Designing an antibody Fv against a stress-response A/B barrel protein

A glycine, just after a proline in a loop between a helix and a strand, marks this site on the stress-response A/B barrel domain-containing protein from Agromyces. With no side chain, it leaves the backbone accessible, and acidic and basic residues lie around the loop.

Target, possibly one domain of the protein: MIRHVVLFKLTDPVPGAVPRPFETLRDALEPLATSVPGVLSLRVSADPGTIDRHWHAVLETEHDSWDDLARYQDHPAHRRAVATIDAIVAERAVVDYER

Starting Fv: VH: EVQLQQSGPELVQPGASVKISCKTSGYTSSSFIIHWVKQSHGKSLEWIGGILSDSGYTSYKQSFKDKATLTVDKSSSTAYMELNSLTSEDSAVYYCATGDFKYWGQGTLVTVSA VL: DILLTQSPAILSVSPGERVSFSCRASQSIDNILHWFQQRINGSPRLLIEYASTLQSGIPSRFSGSGSGTDFTLTINSVESEDIADYYCQQGYDPPITFGSGTKLEIK

Here is the predicted structure of the unmutated complex.
Amino acid sequence: MIRHVVLFKLTDPVPGAVPRPFETLRDALEPLATSVPGVLSLRVSADPGTIDRHWHAVLETEHDSWDDLARYQDHPAHRRAVATIDAIVAERAVVDYER
Amino acid sequence: EVQLQQSGPELVQPGASVKISCKTSGYTSSSFIIHWVKQSHGKSLEWIGGILSDSGYTSYKQSFKDKATLTVDKSSSTAYMELNSLTSEDSAVYYCATGDFKYWGQGTLVTVSA
Amino acid sequence: DILLTQSPAILSVSPGERVSFSCRASQSIDNILHWFQQRINGSPRLLIEYASTLQSGIPSRFSGSGSGTDFTLTINSVESEDIADYYCQQGYDPPITFGSGTKLEIK
């Protein structure tokens, strides 16, 4: 069992606009749960936003093997999701580990 | 080990609804994914849709959007599929499967009496 | 939707023979093609993922090949326990679709 954890620091996309980047992130990533065979679990969660130094969101996925994780990351649906969120993600931090 | 246990066979009248359960065990995460698949007698497998337990996100094949409703009860780790307005064309074996299709339930036979 | 065409509908072979199952996609699906076995009264069982990766616990007489639109499942030496229906599945683009299946019979 491989656990893939991605932390996101999201941008404010327009000066003066109300940011809605978590919904954009979630709407781009959640469909991967059912469009990519080989994903065993998926969760997209927002930080409460009460502590300024916290990052803003997390993606957690589980895969049966390192090969399945690599195939998930190379999948056309994943590539499209990454391209979609690129405008709202300032930074990413990734940890992958075996459970 | 991951295991999927489905509810037993159903004999139903045309126009009725049926709700099939798929109890999951052996998952280490509360955010599991379940696919549902139809197999009519002597025919191929047809993907119905999938559900993500965490948020309740669902995706359906277009032909099933008005036929099937997928839900999940996170506290019991059980996924459900409700089929409405049943006709003889809905008579089939219905399977649940894990997000990677490596584990499948035993199937639930639904028979719609003519 | 991506159509998967399996041929032939029925393969009838003698024990110990080599047999091949064909699956053709209506468009390129890269290698995102999976093979399942279904014995009578059984649930589908994943044999091969991503065209050629054999699943744990599946006998080594099974292998898969192909990419793009044409894919092959091969049983090197057929055994009686291999009597089943065989299906291909694509996971390239939603909705997920399956082929029509090929029935393997032993003479």

The structures and changes in binding described here come from computation, and none has been measured. H: and L: mark the binder's heavy and light chains, each numbered sequentially, and residues without a prefix belong to the target. Each design is made from and compared with the template, the best design so far, which changes only where stated.

Design 1. H:F32I replaces a CDR-H1 ring that grazes L40 and S41, and L:Y50T replaces a CDR-L2 ring lying against R71. Predicted binding is greatly reduced. H:I32 remains marginal, L:T50 packs and hydrogen-bonds with R71, and H:D100 now sits near the like-charged D68. The new bond may not repay the loss of aromatic bulk at one or both positions.

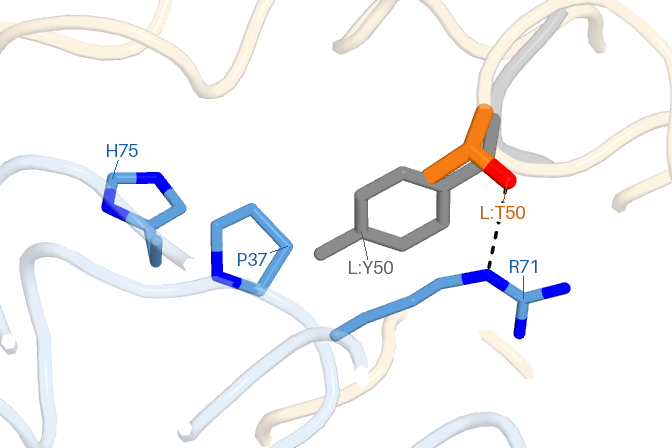
L:Y50T beside P37, R71 and H75, with the old side chain gray, the new one orange and target residues blue. Only one of the repeated predictions is pictured each time, with dashes for its possible hydrogen bonds; only those that persist from model to model count as bonds in the text.

Design 2. H:D100I changes a CDR-H3 aspartate that rests on G38 and L40, close to the acidic D64, while L:P94T changes a CDR-L3 proline touching S35. The predicted effect is negative. H:I100 bonds backbone to backbone with P37 and packs more widely, and L:T94 still touches S35. However, H:G99 loses its backbone bond to G38 and H:K102 its salt bridge to D68, which may outweigh the extra packing.

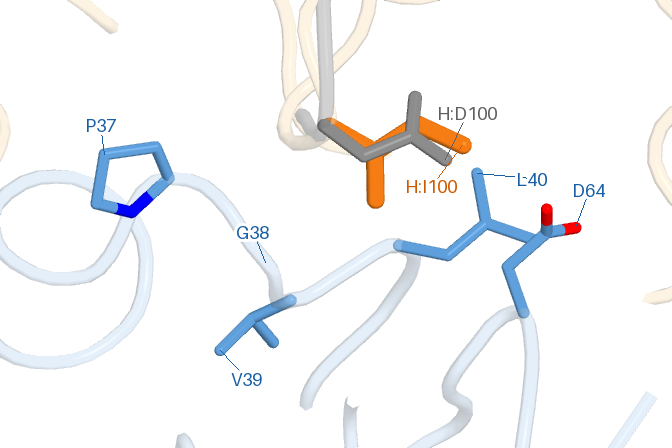
H:D100I with P37, G38, V39, L40 and D64.

Design 3. H:Y57R removes a CDR-H2 ring from E30 and P31, and H:K102V removes the CDR-H3 lysine that pairs with D64 and D68. The result is a large predicted loss, with no reliable pose. Valine cannot form salt bridges, and arginine may cover the helix less well than tyrosine. Either could be responsible.

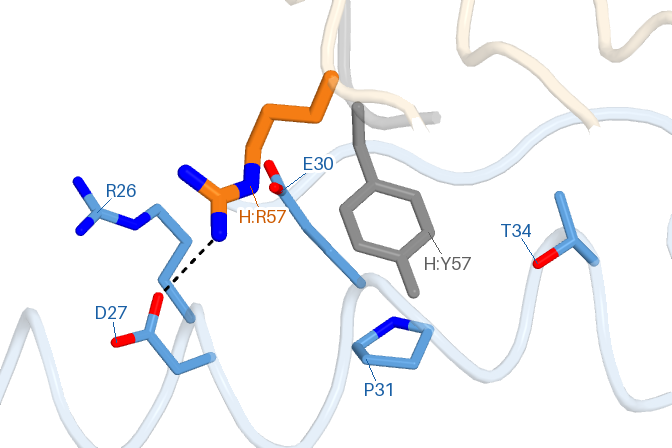
H:Y57R with R26, D27, E30, P31 and T34.

Design 4. H:S55K replaces a CDR-H2 serine hydrogen-bonded to E30, and L:G91D replaces a CDR-L3 glycine whose backbone bonds to H75. By the model, this Fv is far less likely to bind, and its placement is uncertain. Both substitutions add size and charge where a small residue approaches the target, so crowding is plausible.

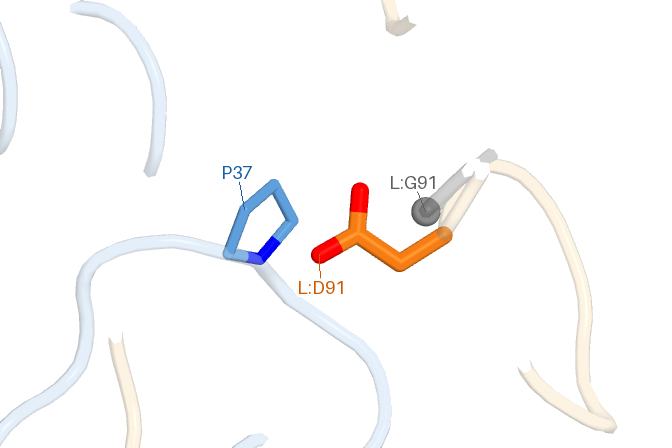
L:G91D near P37.

Design 5. H:S29D alters a CDR-H1 serine that hydrogen-bonds to E62, and L:Y50L alters the tyrosine against R71. Predicted binding falls sharply, and no dependable complex emerges. Aspartate could repel E62, while leucine lacks the aromatic face that suits an arginine. The two effects cannot be separated.

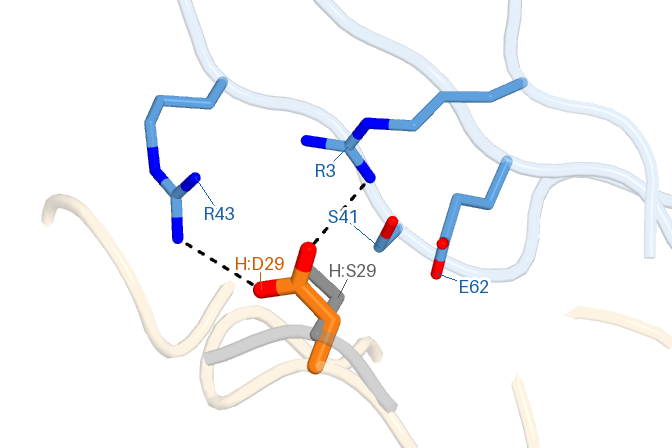
H:S29D with R3, S41, R43 and E62.

Design 6. H:L52Y alone changes the CDR-H2 leucine nestled against E30, A33 and L42. The predicted effect is strongly negative, leaving no trustworthy pose. This loss belongs to one substitution, and a likely reason is that the space between helix and strand fits leucine but not a longer, rigid ring.

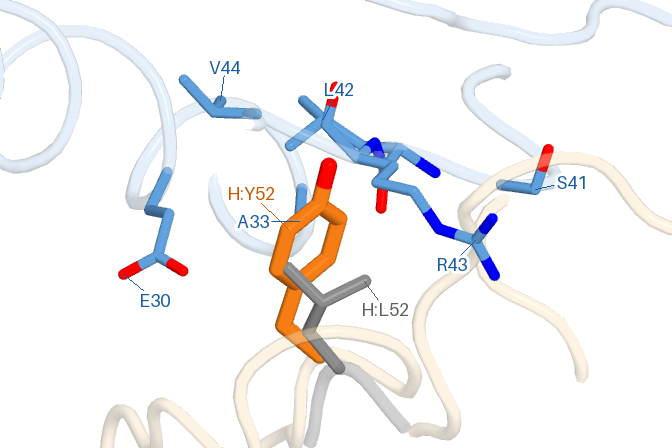
H:L52Y, overlaid on the template's pose, with E30, A33 and S41 to V44.

Design 7. H:Y57I changes the ring on E30 and P31, and L:Y92F takes the hydroxyl off a CDR-L3 tyrosine resting on P76. A large predicted loss follows. L:F92 keeps its contact, but H:I57 reaches only P31, and H:S55 loses its bond to E30, although H:T28 gains one to R99. The weakened hold on E30 makes H:Y57I the likelier cause.

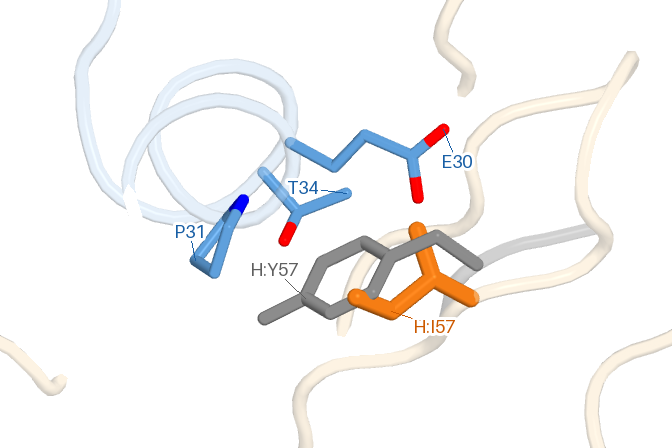
H:Y57I with E30, P31 and T34.

Design 8. H:I33H replaces a CDR-H1 isoleucine that packs against A33, V39, L40 and S41 and pairs its backbone with L40. L:G91A adds a methyl to the glycine bonded to H75. Predicted binding is much reduced, and the Fv finds no convincing position. Histidine may be too polar for that largely hydrophobic patch, or alanine too large for the glycine's place.

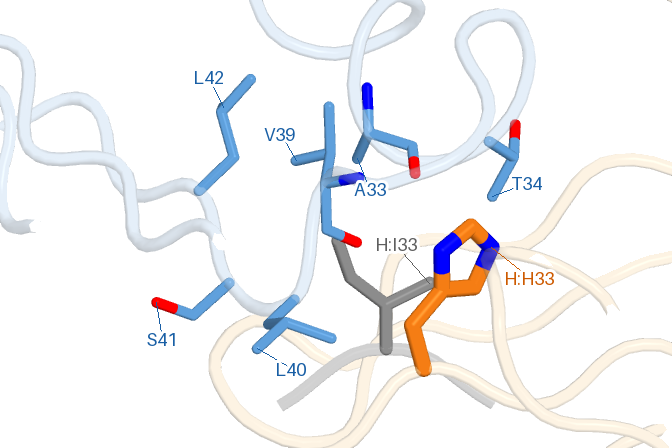
H:I33H with A33, T34 and V39 to L42.

Design 9. H:S55K again replaces the serine bonded to E30, now with H:F101Y, which changes a CDR-H3 ring touching P37. The model makes binding far less likely. Neither new residue holds a steady contact, and H:D100 lies near the acidic D68. Lysine evidently forms no lasting salt bridge with E30, and its presence in design 4 as well casts suspicion on it.

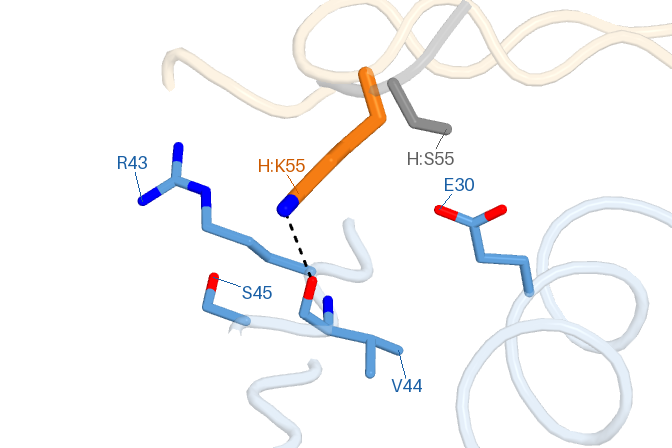
H:S55K with E30, R43, V44 and S45.

Design 10. H:F32Y adds a hydroxyl to the ring grazing L40 and S41, and H:S53G trims a CDR-H2 serine with no lasting target contact. Predicted binding is essentially unchanged. The new residues stay just as peripheral, though H:D54 stops packing on R43. Conservative changes seem tolerated at these positions.

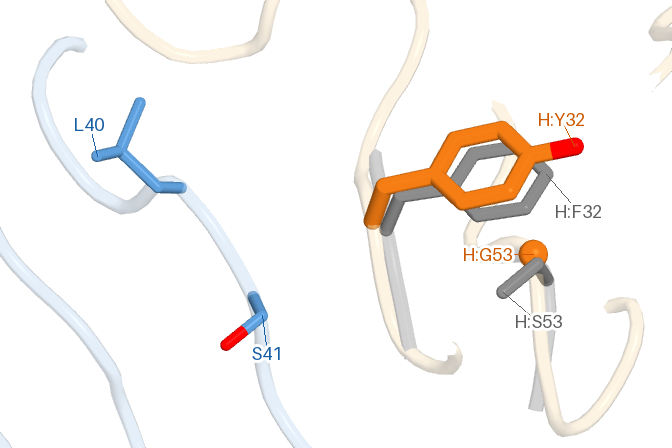
H:F32Y and H:S53G with L40 and S41.

Design 11. H:D100N neutralizes the aspartate on G38 and L40 near D64, and L:P94E replaces the proline touching S35. Predicted binding is improved, and this becomes the template. H:N100 packs on P37 and G38, while L:E94 hydrogen-bonds to T34 and the backbone of S35. L:I32 and L:Y50 also engage P37, though some contacts go, including the bond from H:G99 to G38. Charge relief and new hydrogen bonds may both contribute. Design 2 also removed the charge, so that alone does not guarantee a gain.

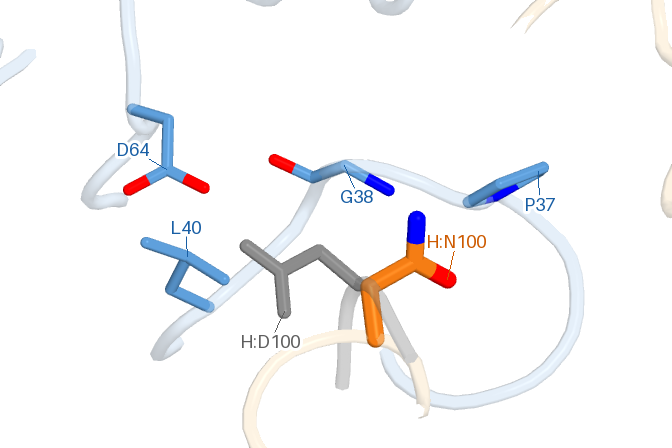
H:D100N with P37, G38, L40 and D64.

Design 12. H:H35S shortens a CDR-H1 histidine that leans on T34. This brings a predicted loss. Serine makes no steady contact, and amid other shifts H:S31 loses its backbone bond to L42 and H:S29 a bond to S41. The histidine probably fills space against T34 and helps seat the loop.

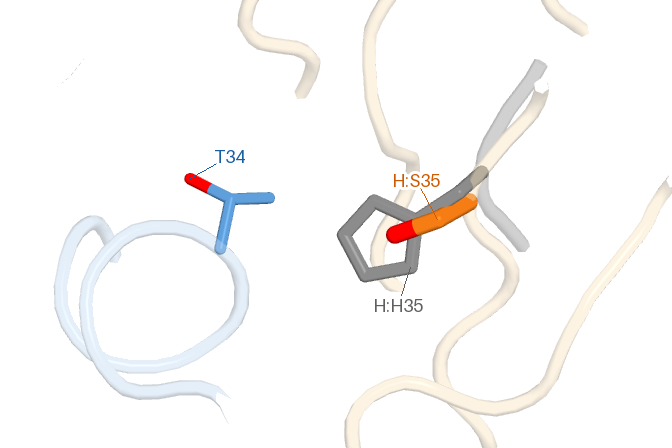
H:H35S beside T34.

Design 13. H:F32L changes the ring skimming L40 and S41, and H:G99M gives a side chain to a CDR-H3 glycine that scarcely meets L40. The design is less likely to bind, by the model. H:L32 stays marginal, H:M99 packs on L40, and H:Y27 gains contacts with M1 and E62, while H:S29 lets go of S41. These mostly added contacts do not explain the loss, although design 1 also gave up the H:F32 ring.

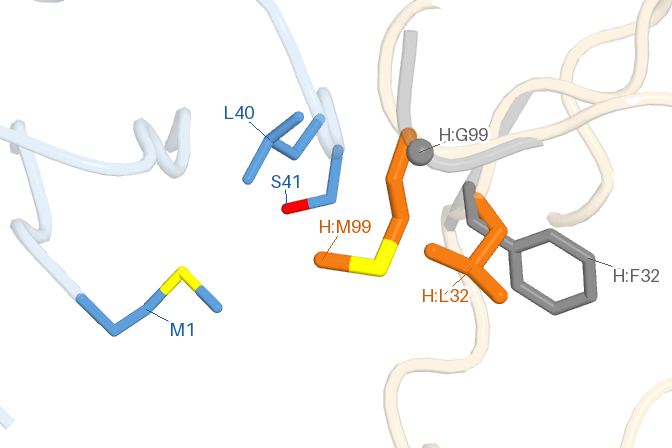
H:F32L and H:G99M with M1, L40 and S41.

Design 14. H:Y57H puts a smaller ring in place of the tyrosine on E30 and P31. Predicted binding drops steeply, with no credible pose. This isolates a position also changed in designs 3 and 7. Arginine, isoleucine and histidine all lack tyrosine's broad phenolic ring, which this helix surface appears to need.

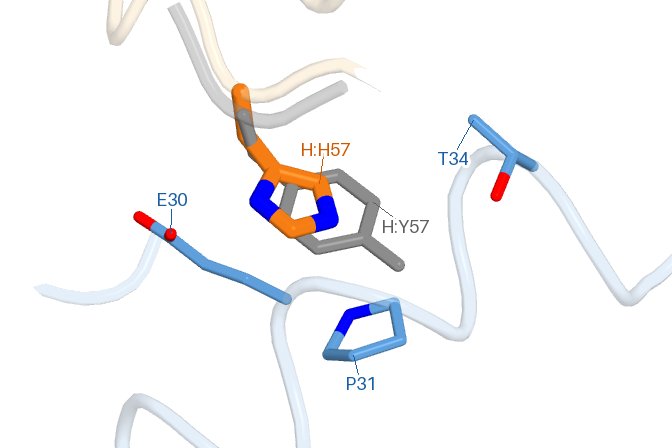
H:Y57H with E30, P31 and T34.

Design 15. H:G99N replaces the glycine grazing L40, and L:Q55V replaces a CDR-L2 glutamine with no steady target contact. There is a predicted gain, and both substitutions enter the template. H:N99 hydrogen-bonds to the backbone of A33, V36 and V39, while L:V55 stays clear of the target. In CDR-H1, H:S30 leaves R43 and takes over E62 from H:S29. The asparagine is the likelier contributor, since its amide can satisfy backbone groups as methionine cannot, but it is not tested alone.

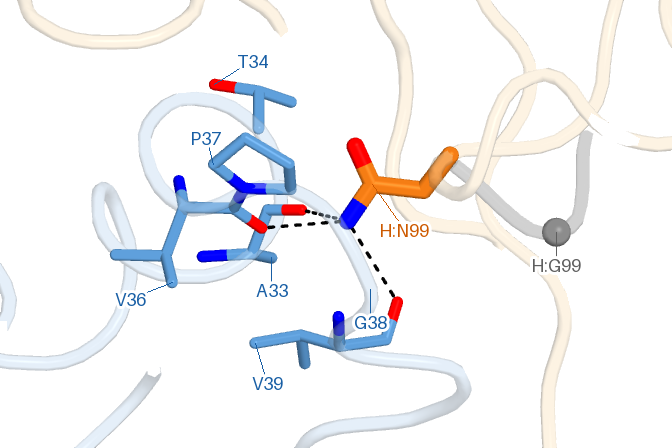
H:G99N, with the earlier binder overlaid on the new pose, beside A33, T34 and V36 to V39.

Design 16. H:S30D changes the CDR-H1 serine that now bonds to E62 through both side chain and backbone. The predicted effect is about neutral, so the serine stays. Aspartate keeps the backbone bond and forms a salt bridge with R3, but puts its charge beside E62. Attraction and repulsion plausibly cancel.

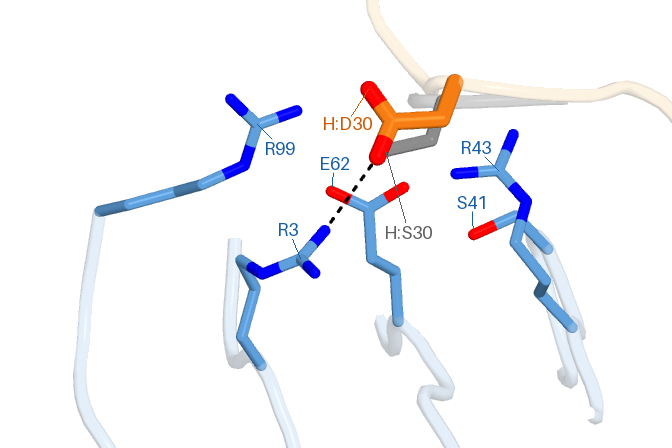
H:S30D with R3, S41, R43, E62 and R99.

Design 17. H:G50R enlarges a CDR-H2 glycine just brushing T34, and L:E94D shortens the glutamate bonded to T34 and S35. The predicted loss is large, and the pose cannot be trusted. Arginine may not fit beside T34, aspartate may fall short of its partners, or both.

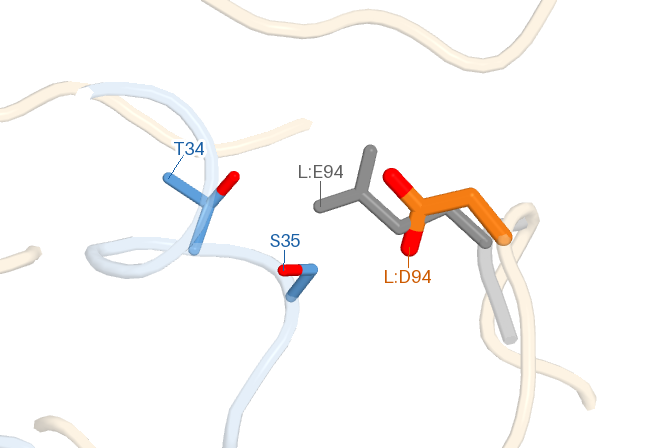
L:E94D, overlaid on the template's pose, with T34 and S35.

Design 18. H:F101Y, alone this time, changes a ring that has no steady target contact in the current template. The predicted effect is positive, and the substitution is kept. Tyrosine makes no lasting contact either, but H:N99 gains a backbone bond to G38, suggesting an indirect effect on the shape of CDR-H3. This further implicates H:S55K in design 9, though the template differs.

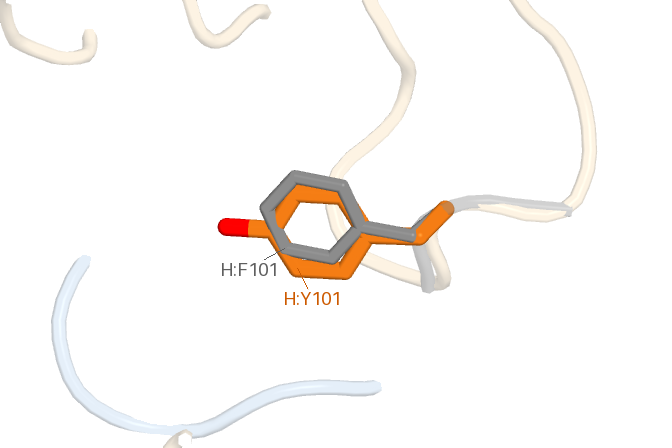
H:F101Y, with no target residue near enough to be drawn.

Design 18 is the best overall, carrying H:G99N, H:D100N, H:F101Y, L:Q55V and L:P94E. Its modelled interface is confident, and its predicted binding is greatly improved over the start.

Final Fv: VH: EVQLQQSGPELVQPGASVKISCKTSGYTSSSFIIHWVKQSHGKSLEWIGGILSDSGYTSYKQSFKDKATLTVDKSSSTAYMELNSLTSEDSAVYYCATNNYKYWGQGTLVTVSA VL: DILLTQSPAILSVSPGERVSFSCRASQSIDNILHWFQQRINGSPRLLIEYASTLVSGIPSRFSGSGSGTDFTLTINSVESEDIADYYCQQGYDEPITFGSGTKLEIK

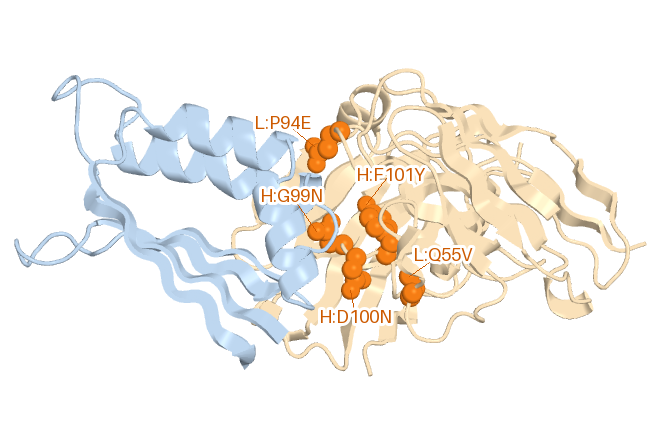
The final complex, with the target pale blue, the binder pale orange and side chains that differ from the start as orange spheres.

The predictions favor a binder that meets the backbone from A33 to V39 with polar groups: asparagine at H:99, a neutral amide at H:100 near D64, and glutamate at L:94 reaching T34 and S35. These arrive in paired substitutions, so their individual shares are uncertain. Single substitutions support tyrosine at H:57 over E30 and P31, leucine at H:52 against A33, histidine at H:35 on T34, and tyrosine at H:101, probably as loop support.

With less certainty, the predictions favor keeping hydrophobic H:I33 against A33 and V39, short H:S55 at E30, aromatic H:F32 and L:Y50, and glycines at H:50 and L:91. Around this core, H:D54, H:K102, L:E49 and L:D93 pair with R43, D64, R71 and R80, respectively. The changes to avoid are extra bulk in close quarters, smaller replacements for rings that cover the target, and charges or hydrophobic packing added without regard to the neighboring residues.